# A minibinder for Dictyostelium discoideum trafficking protein particle complex subunit 5

The binder covers a mostly helical surface of Dictyostelium discoideum trafficking protein particle complex subunit 5, where leucine, methionine and aromatic side chains lie among several arginines.

Target sequence: MSKAPVNIVDRPLSKGKGEINISSFAFLFSEMIQYCQDRIKAGHELEKKLSDMGYSIGPRLLELLCVREKNSKRETKLLGILSFIHTTVWKSLFGKPADSLEKSTEADDEYMISDNNMVVNKFISLPKHLSSLNCAAFVAGIIEGILCSAEFPARVTAHNVAVEGKRFPKTVILIKFNPEVIERNA

Starting binder: NEVDAFGAAVDAELDDFQAEVEALEDDAFADIRRQFRLFRELYDVFRDYVDDQRDDDEDRFEAYQVLRRGVRFARRQFRRQVREIRQ

The binder's helix 2 sets L38, F39, L42, V45, F46 and Y49 against a surface that includes target F25, L28, M32 and M53. Helix 3 lies across target F27 and Y35 and forms salt bridges with target E31 and R39. All structures and binding outcomes here are computed predictions, not measurements. Each design mutates the baseline, the best binder so far, which is initially the starting sequence.

1. R34F and A63G together are predicted to bind more tightly and become the baseline. On helix 2, R34 lay against the like charge of target R68, whereas F34 contacts target L64, L65, R68 and S92. On helix 3, G63 gives up most of alanine's contact with target Y35. Replacing charge repulsion with nonpolar packing is a plausible source of the gain, but the two mutations are not tested separately.

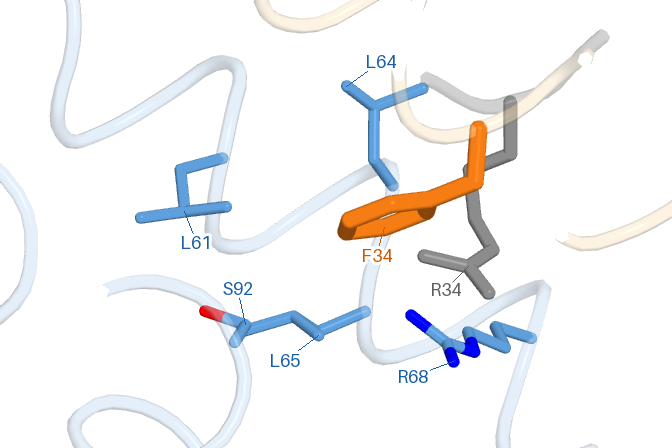
R34F, with the old side chain in gray, the new one in orange, and target L61, L64, L65, R68 and S92 in blue. Here and below, any dashes link polar atoms that lie close in one sampled model; the description keeps to bonds found in a majority of the models.

2. L42I scores level with the baseline and is not kept. From helix 2, leucine reaches target F25, L28, F29, M32, I57 and F138. Isoleucine, which branches nearer the backbone, retains only target F25, L28 and I57, yet this hydrophobic contact appears sufficient.

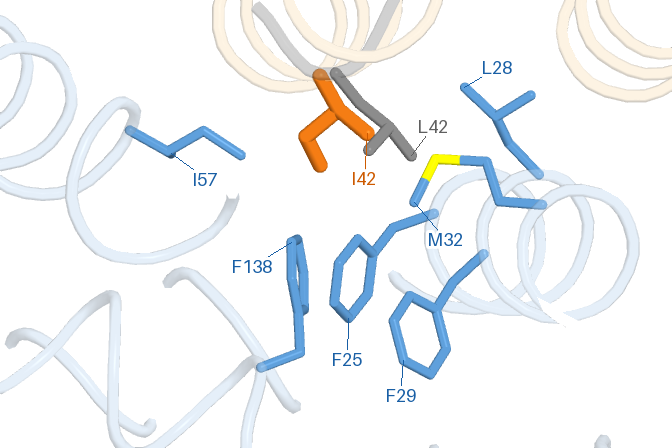
L42I among target F25, L28, F29, M32, I57 and F138.

3. L67I leaves predicted binding about the same, so L67 stays. Either side chain only grazes target L28 from helix 3, which probably explains why its shape matters little.

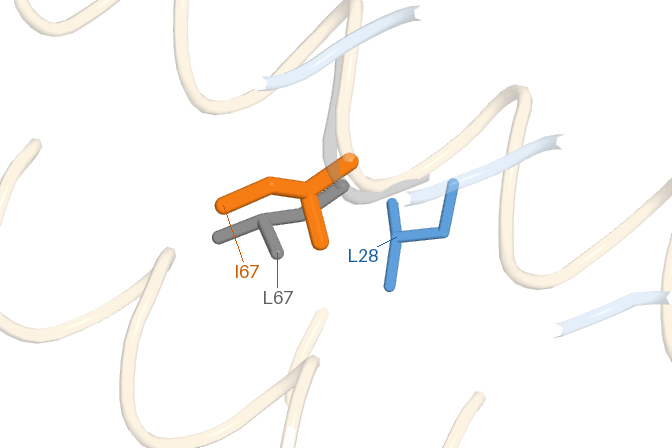
L67I beside target L28.

4. D59A scores slightly above the baseline and is carried forward. This helix 3 position loses its salt bridge with target R39, but still rests against that arginine and keeps its backbone hydrogen bond to target Y35. The contacts do not explain the small gain, although alanine's preference for helices may contribute.

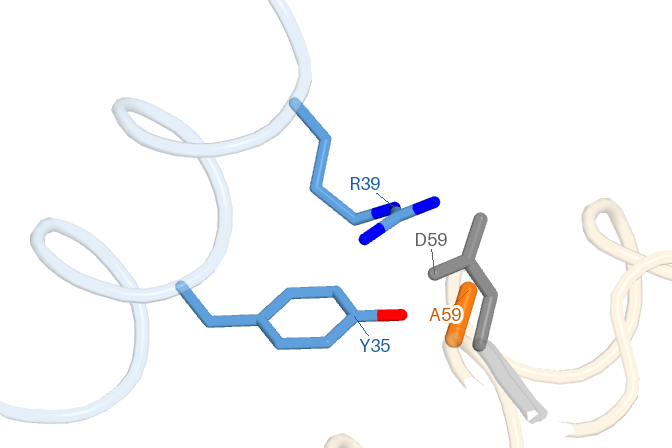
D59A with target Y35 and R39.

5. Q77N makes no clear difference and is dropped. On helix 3, glutamine only brushes target S23 and S24, while the shorter asparagine hydrogen bonds to both. Such bonds may do little more than replace bonds to water.

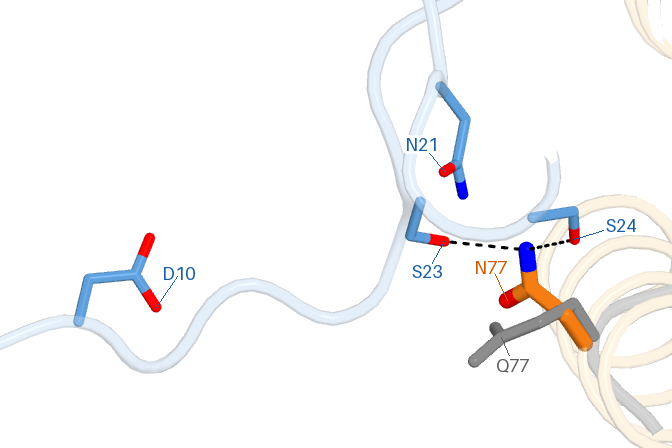
Q77N near target D10, N21, S23 and S24.

6. Q77H scores alongside the baseline, which keeps Q77. Histidine skims target I22, S23 and S24, making contact as marginal as glutamine's. The position seems indifferent among the polar side chains tried.

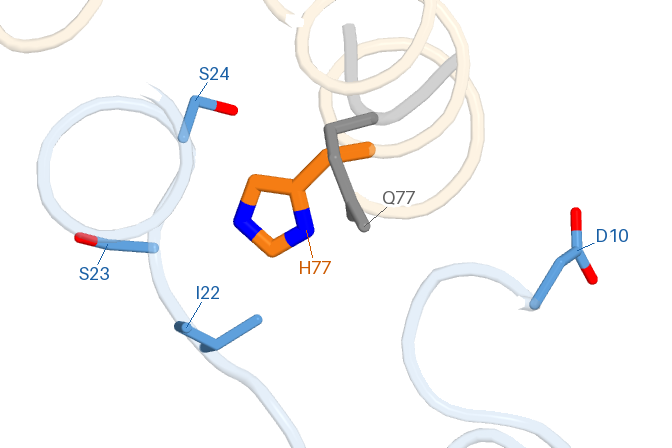
Q77H near target D10, I22, S23 and S24.

7. F34L is predicted to bind about as tightly as the baseline and is not adopted. Leucine holds on to target L64 and L65, loses target R68 and S92, and picks up target L13. Binder A30 and D31 also meet that residue, so new contacts may offset the loss of the ring.

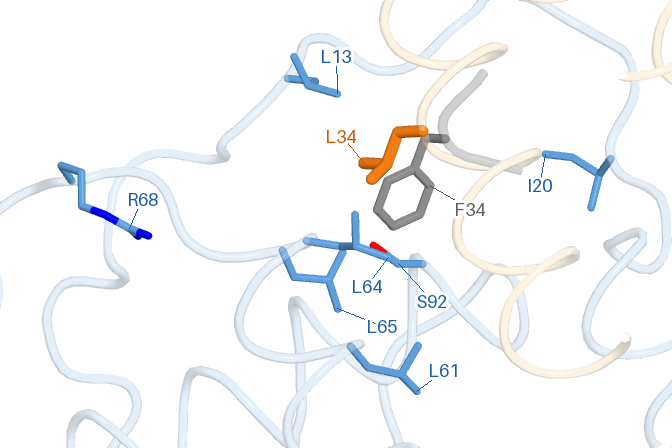
F34L with target L13, L64, L65, R68 and S92.

8. R37D has little effect on predicted binding, and R37 remains. Both side chains lie against target L64 from helix 2. Since that contact survives a charge reversal, it probably owes little to charge.

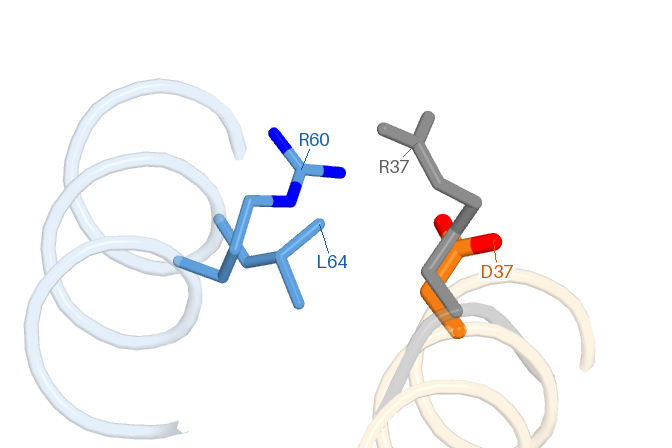
R37D beside target R60 and L64.

9. Q53A scores about the same and is set aside. The helix 2 glutamine has only glancing contact with target Y35 and R39, and alanine has no consistent partner. There is apparently little to lose here.

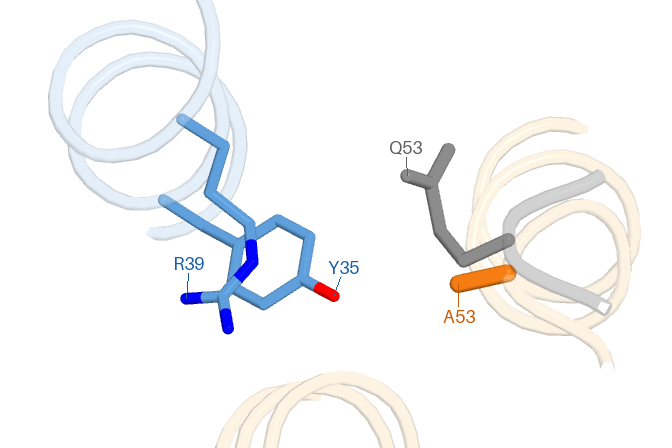
Q53A near target Y35 and R39.

10. With F46L, predicted binding is essentially unchanged, and the baseline stands. Phenylalanine on helix 2 spans target L28, M32 and Y35, of which leucine keeps only M32. Binder Q77 meanwhile gains hydrogen bonds to the backbone of target I20 and I22, so the ring may be either dispensable or compensated for.

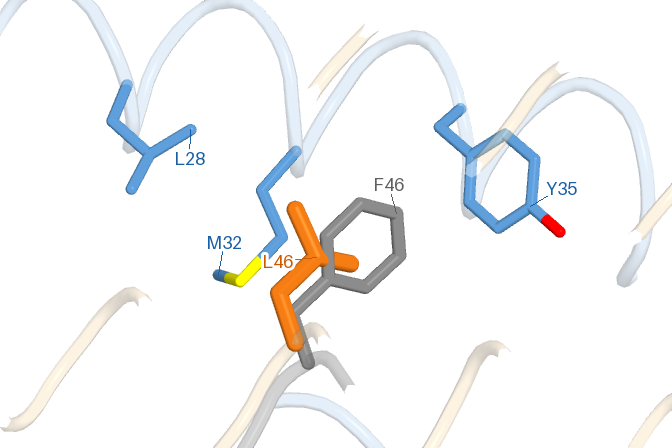
F46L against target L28, M32 and Y35.

11. F34V and E41I together tie with the baseline, and neither is kept. The small V34 scarcely reaches target L64 and L65. Farther along helix 2, I41 loses glutamate's salt bridge with target R60, but keeps contact with target I57 and R60 and adds target L64. A loss at one position could mask a gain at the other.

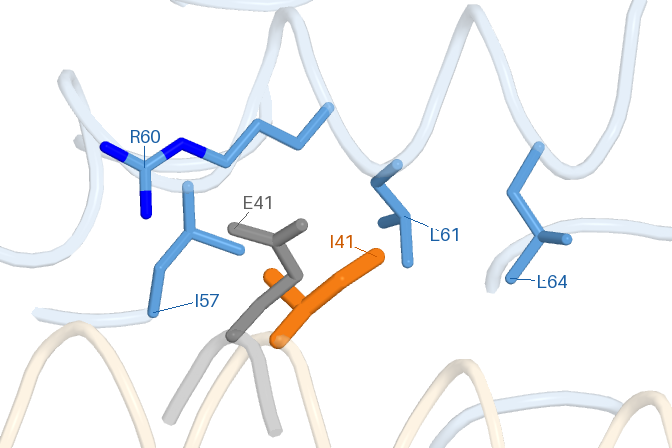
E41I with target I57, R60, L61 and L64.

12. E62V scores neither clearly above nor below the baseline, so E62 stays. On helix 3, a salt bridge with target R39 gives way to nonpolar contact with target Y35. The exchange appears roughly even.

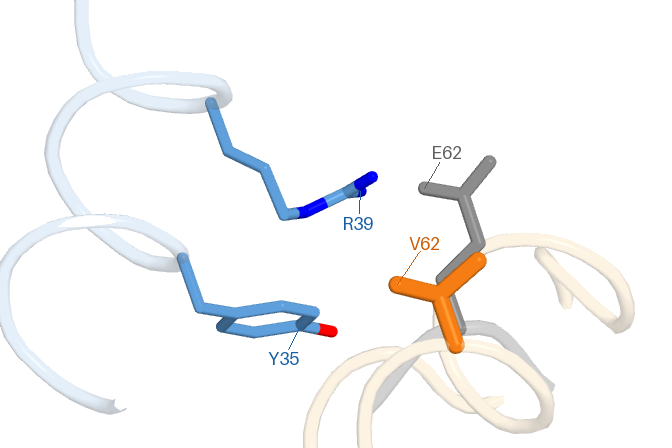
E62V beside target Y35 and R39.

13. Q35E is predicted to bind slightly more tightly and joins the baseline. The helix 2 glutamine rested on target I20. Glutamate instead lies against target N21 and I22 and hydrogen bonds to the backbone of target S23 and S24, as well as to the S24 side chain. These serines begin a helix, where free backbone NH groups suit a carboxylate, a likely reason for the gain.

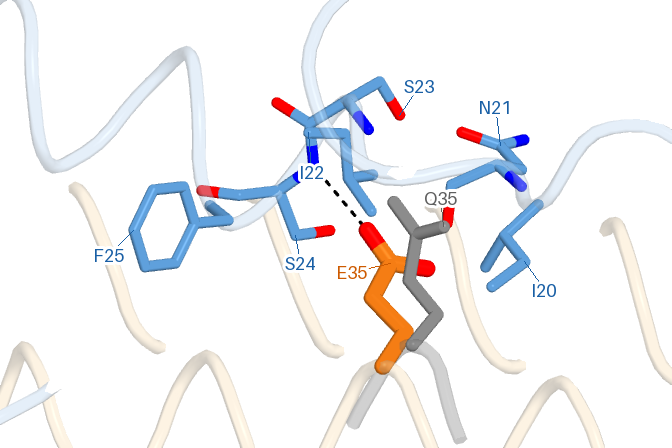
Q35E with target I20, N21, I22, S23, S24 and F25.

14. F34H scores below the baseline and is rejected. Histidine keeps phenylalanine's contacts with target L64, L65 and R68 but loses target I20. The more polar ring is probably a poorer match for these largely aliphatic neighbors.

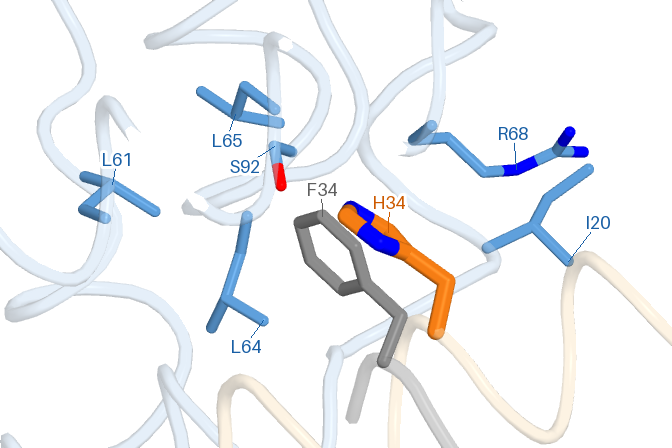
F34H among target I20, L64, L65 and R68.

15. F34L, now in a binder carrying E35, is predicted to bind far more weakly, so F34 stays. Leucine contacts target L64 and V67 but loses target I20, L65 and R68, and binder E35 loses contact with target N21. The same mutation is neutral in design 7, where position 35 is glutamine and new contacts form with target L13. The ring may matter more once its neighbor is glutamate, though the contacts do not fully explain the size of the drop.

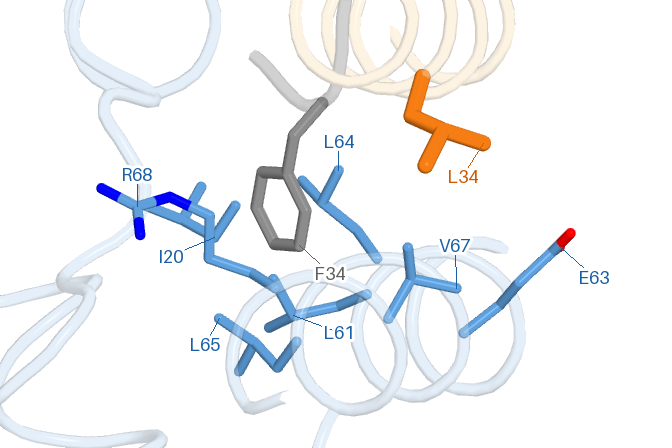
F34L with target I20, L64, L65, V67 and R68.

16. F46V scores on a par with the baseline and is not carried forward. Valine keeps target M32 and loses target Y35, which binder V66 now touches. As in design 10, a smaller hydrophobic residue seems adequate.

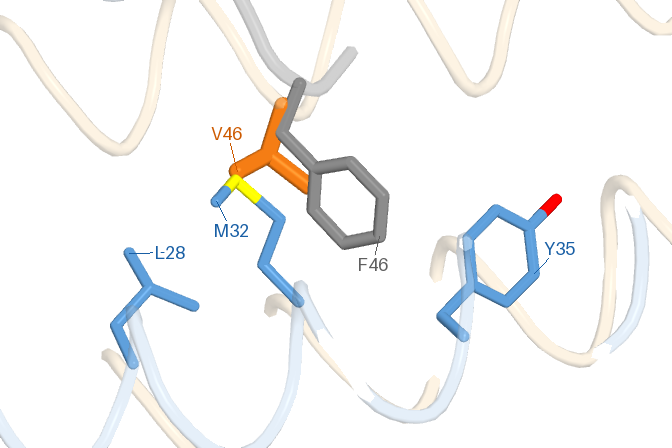
F46V near target L28, M32 and Y35.

17. A59D leaves predicted binding much as it is, and A59 is retained. Aspartate restores the salt bridge with target R39, while the backbone hydrogen bond to target Y35 persists. Read with design 4, this suggests that the bridge adds little and that any advantage of alanine is small.

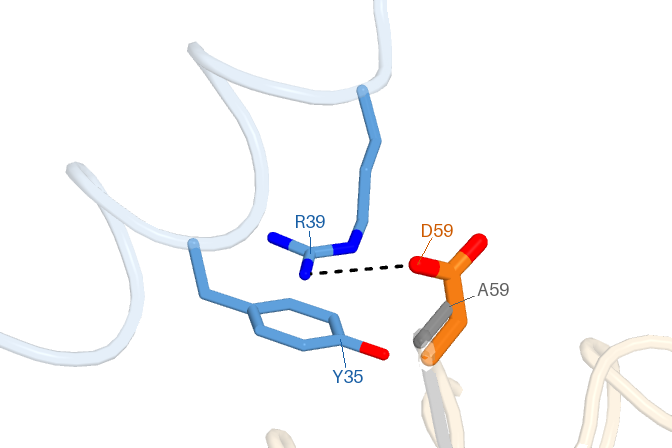
A59D with target Y35 and R39.

18. E41F and A59W together score about the same as the baseline, which stays in place. F41 adds target L61 and L64 to the existing contacts with target I57 and R60. W59 keeps alanine's interactions, spreads over target Y35 and D38, and gains a further hydrogen bond to that tyrosine. The wider contact brings no evident benefit, for reasons the structures leave unclear.

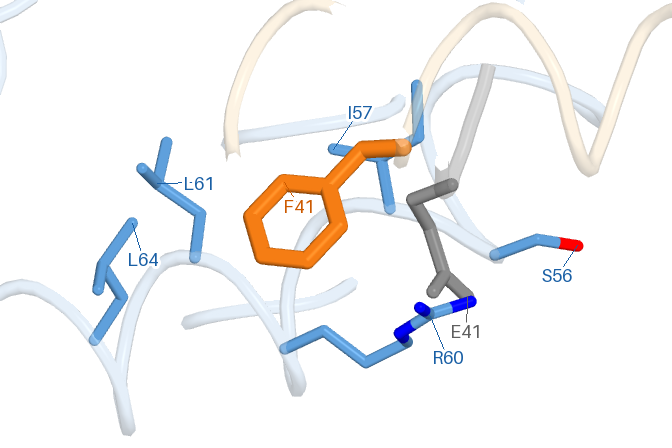
E41F among target S56, I57, R60, L61 and L64.

The best binder overall is design 13, which carries R34F, Q35E, D59A and A63G. It scores far above the start, and its interface is predicted with confidence.

Final binder: NEVDAFGAAVDAELDDFQAEVEALEDDAFADIRFEFRLFRELYDVFRDYVDDQRDDDEARFEGYQVLRRGVRFARRQFRRQVREIRQ

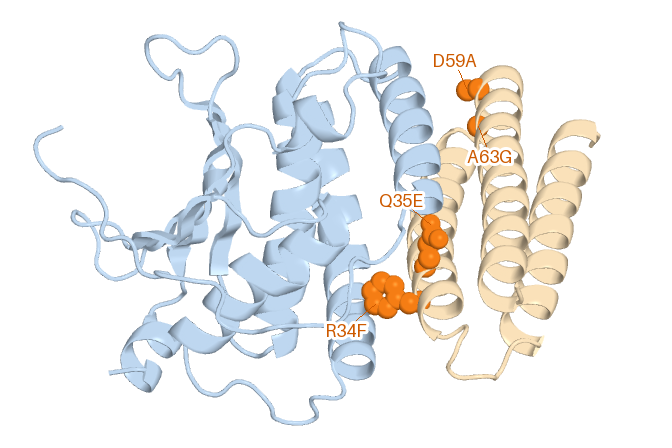
The final complex, with the target in pale blue, the binder in pale orange, and side chains that differ from the start as orange spheres.

The predictions favor a hydrophobic face on binder helix 2. L38, F39 and L42 cover the patch around target F25 and L28, while V45, F46 and Y49 cover target M32, Y35 and M53. On helix 3, F73 meets target F27, and E62 and R69 pair with target R39 and E31, respectively. Of these binder positions, only 42, 46 and 62 are varied, and each tolerates the aliphatic replacements tried.

The clearest preference is for phenylalanine at binder position 34, against target I20, L64, L65 and R68. Glutamate at 35, facing the helix start at target S23 and S24, is slightly favored, and alanine suffices at 59. With E35 present, the predictions argue against histidine and especially leucine at 34, and arginine there is probably best avoided as well. Extra hydrogen bonds at 77, or extra bulk at 41 and 59 together, bring no predicted gain.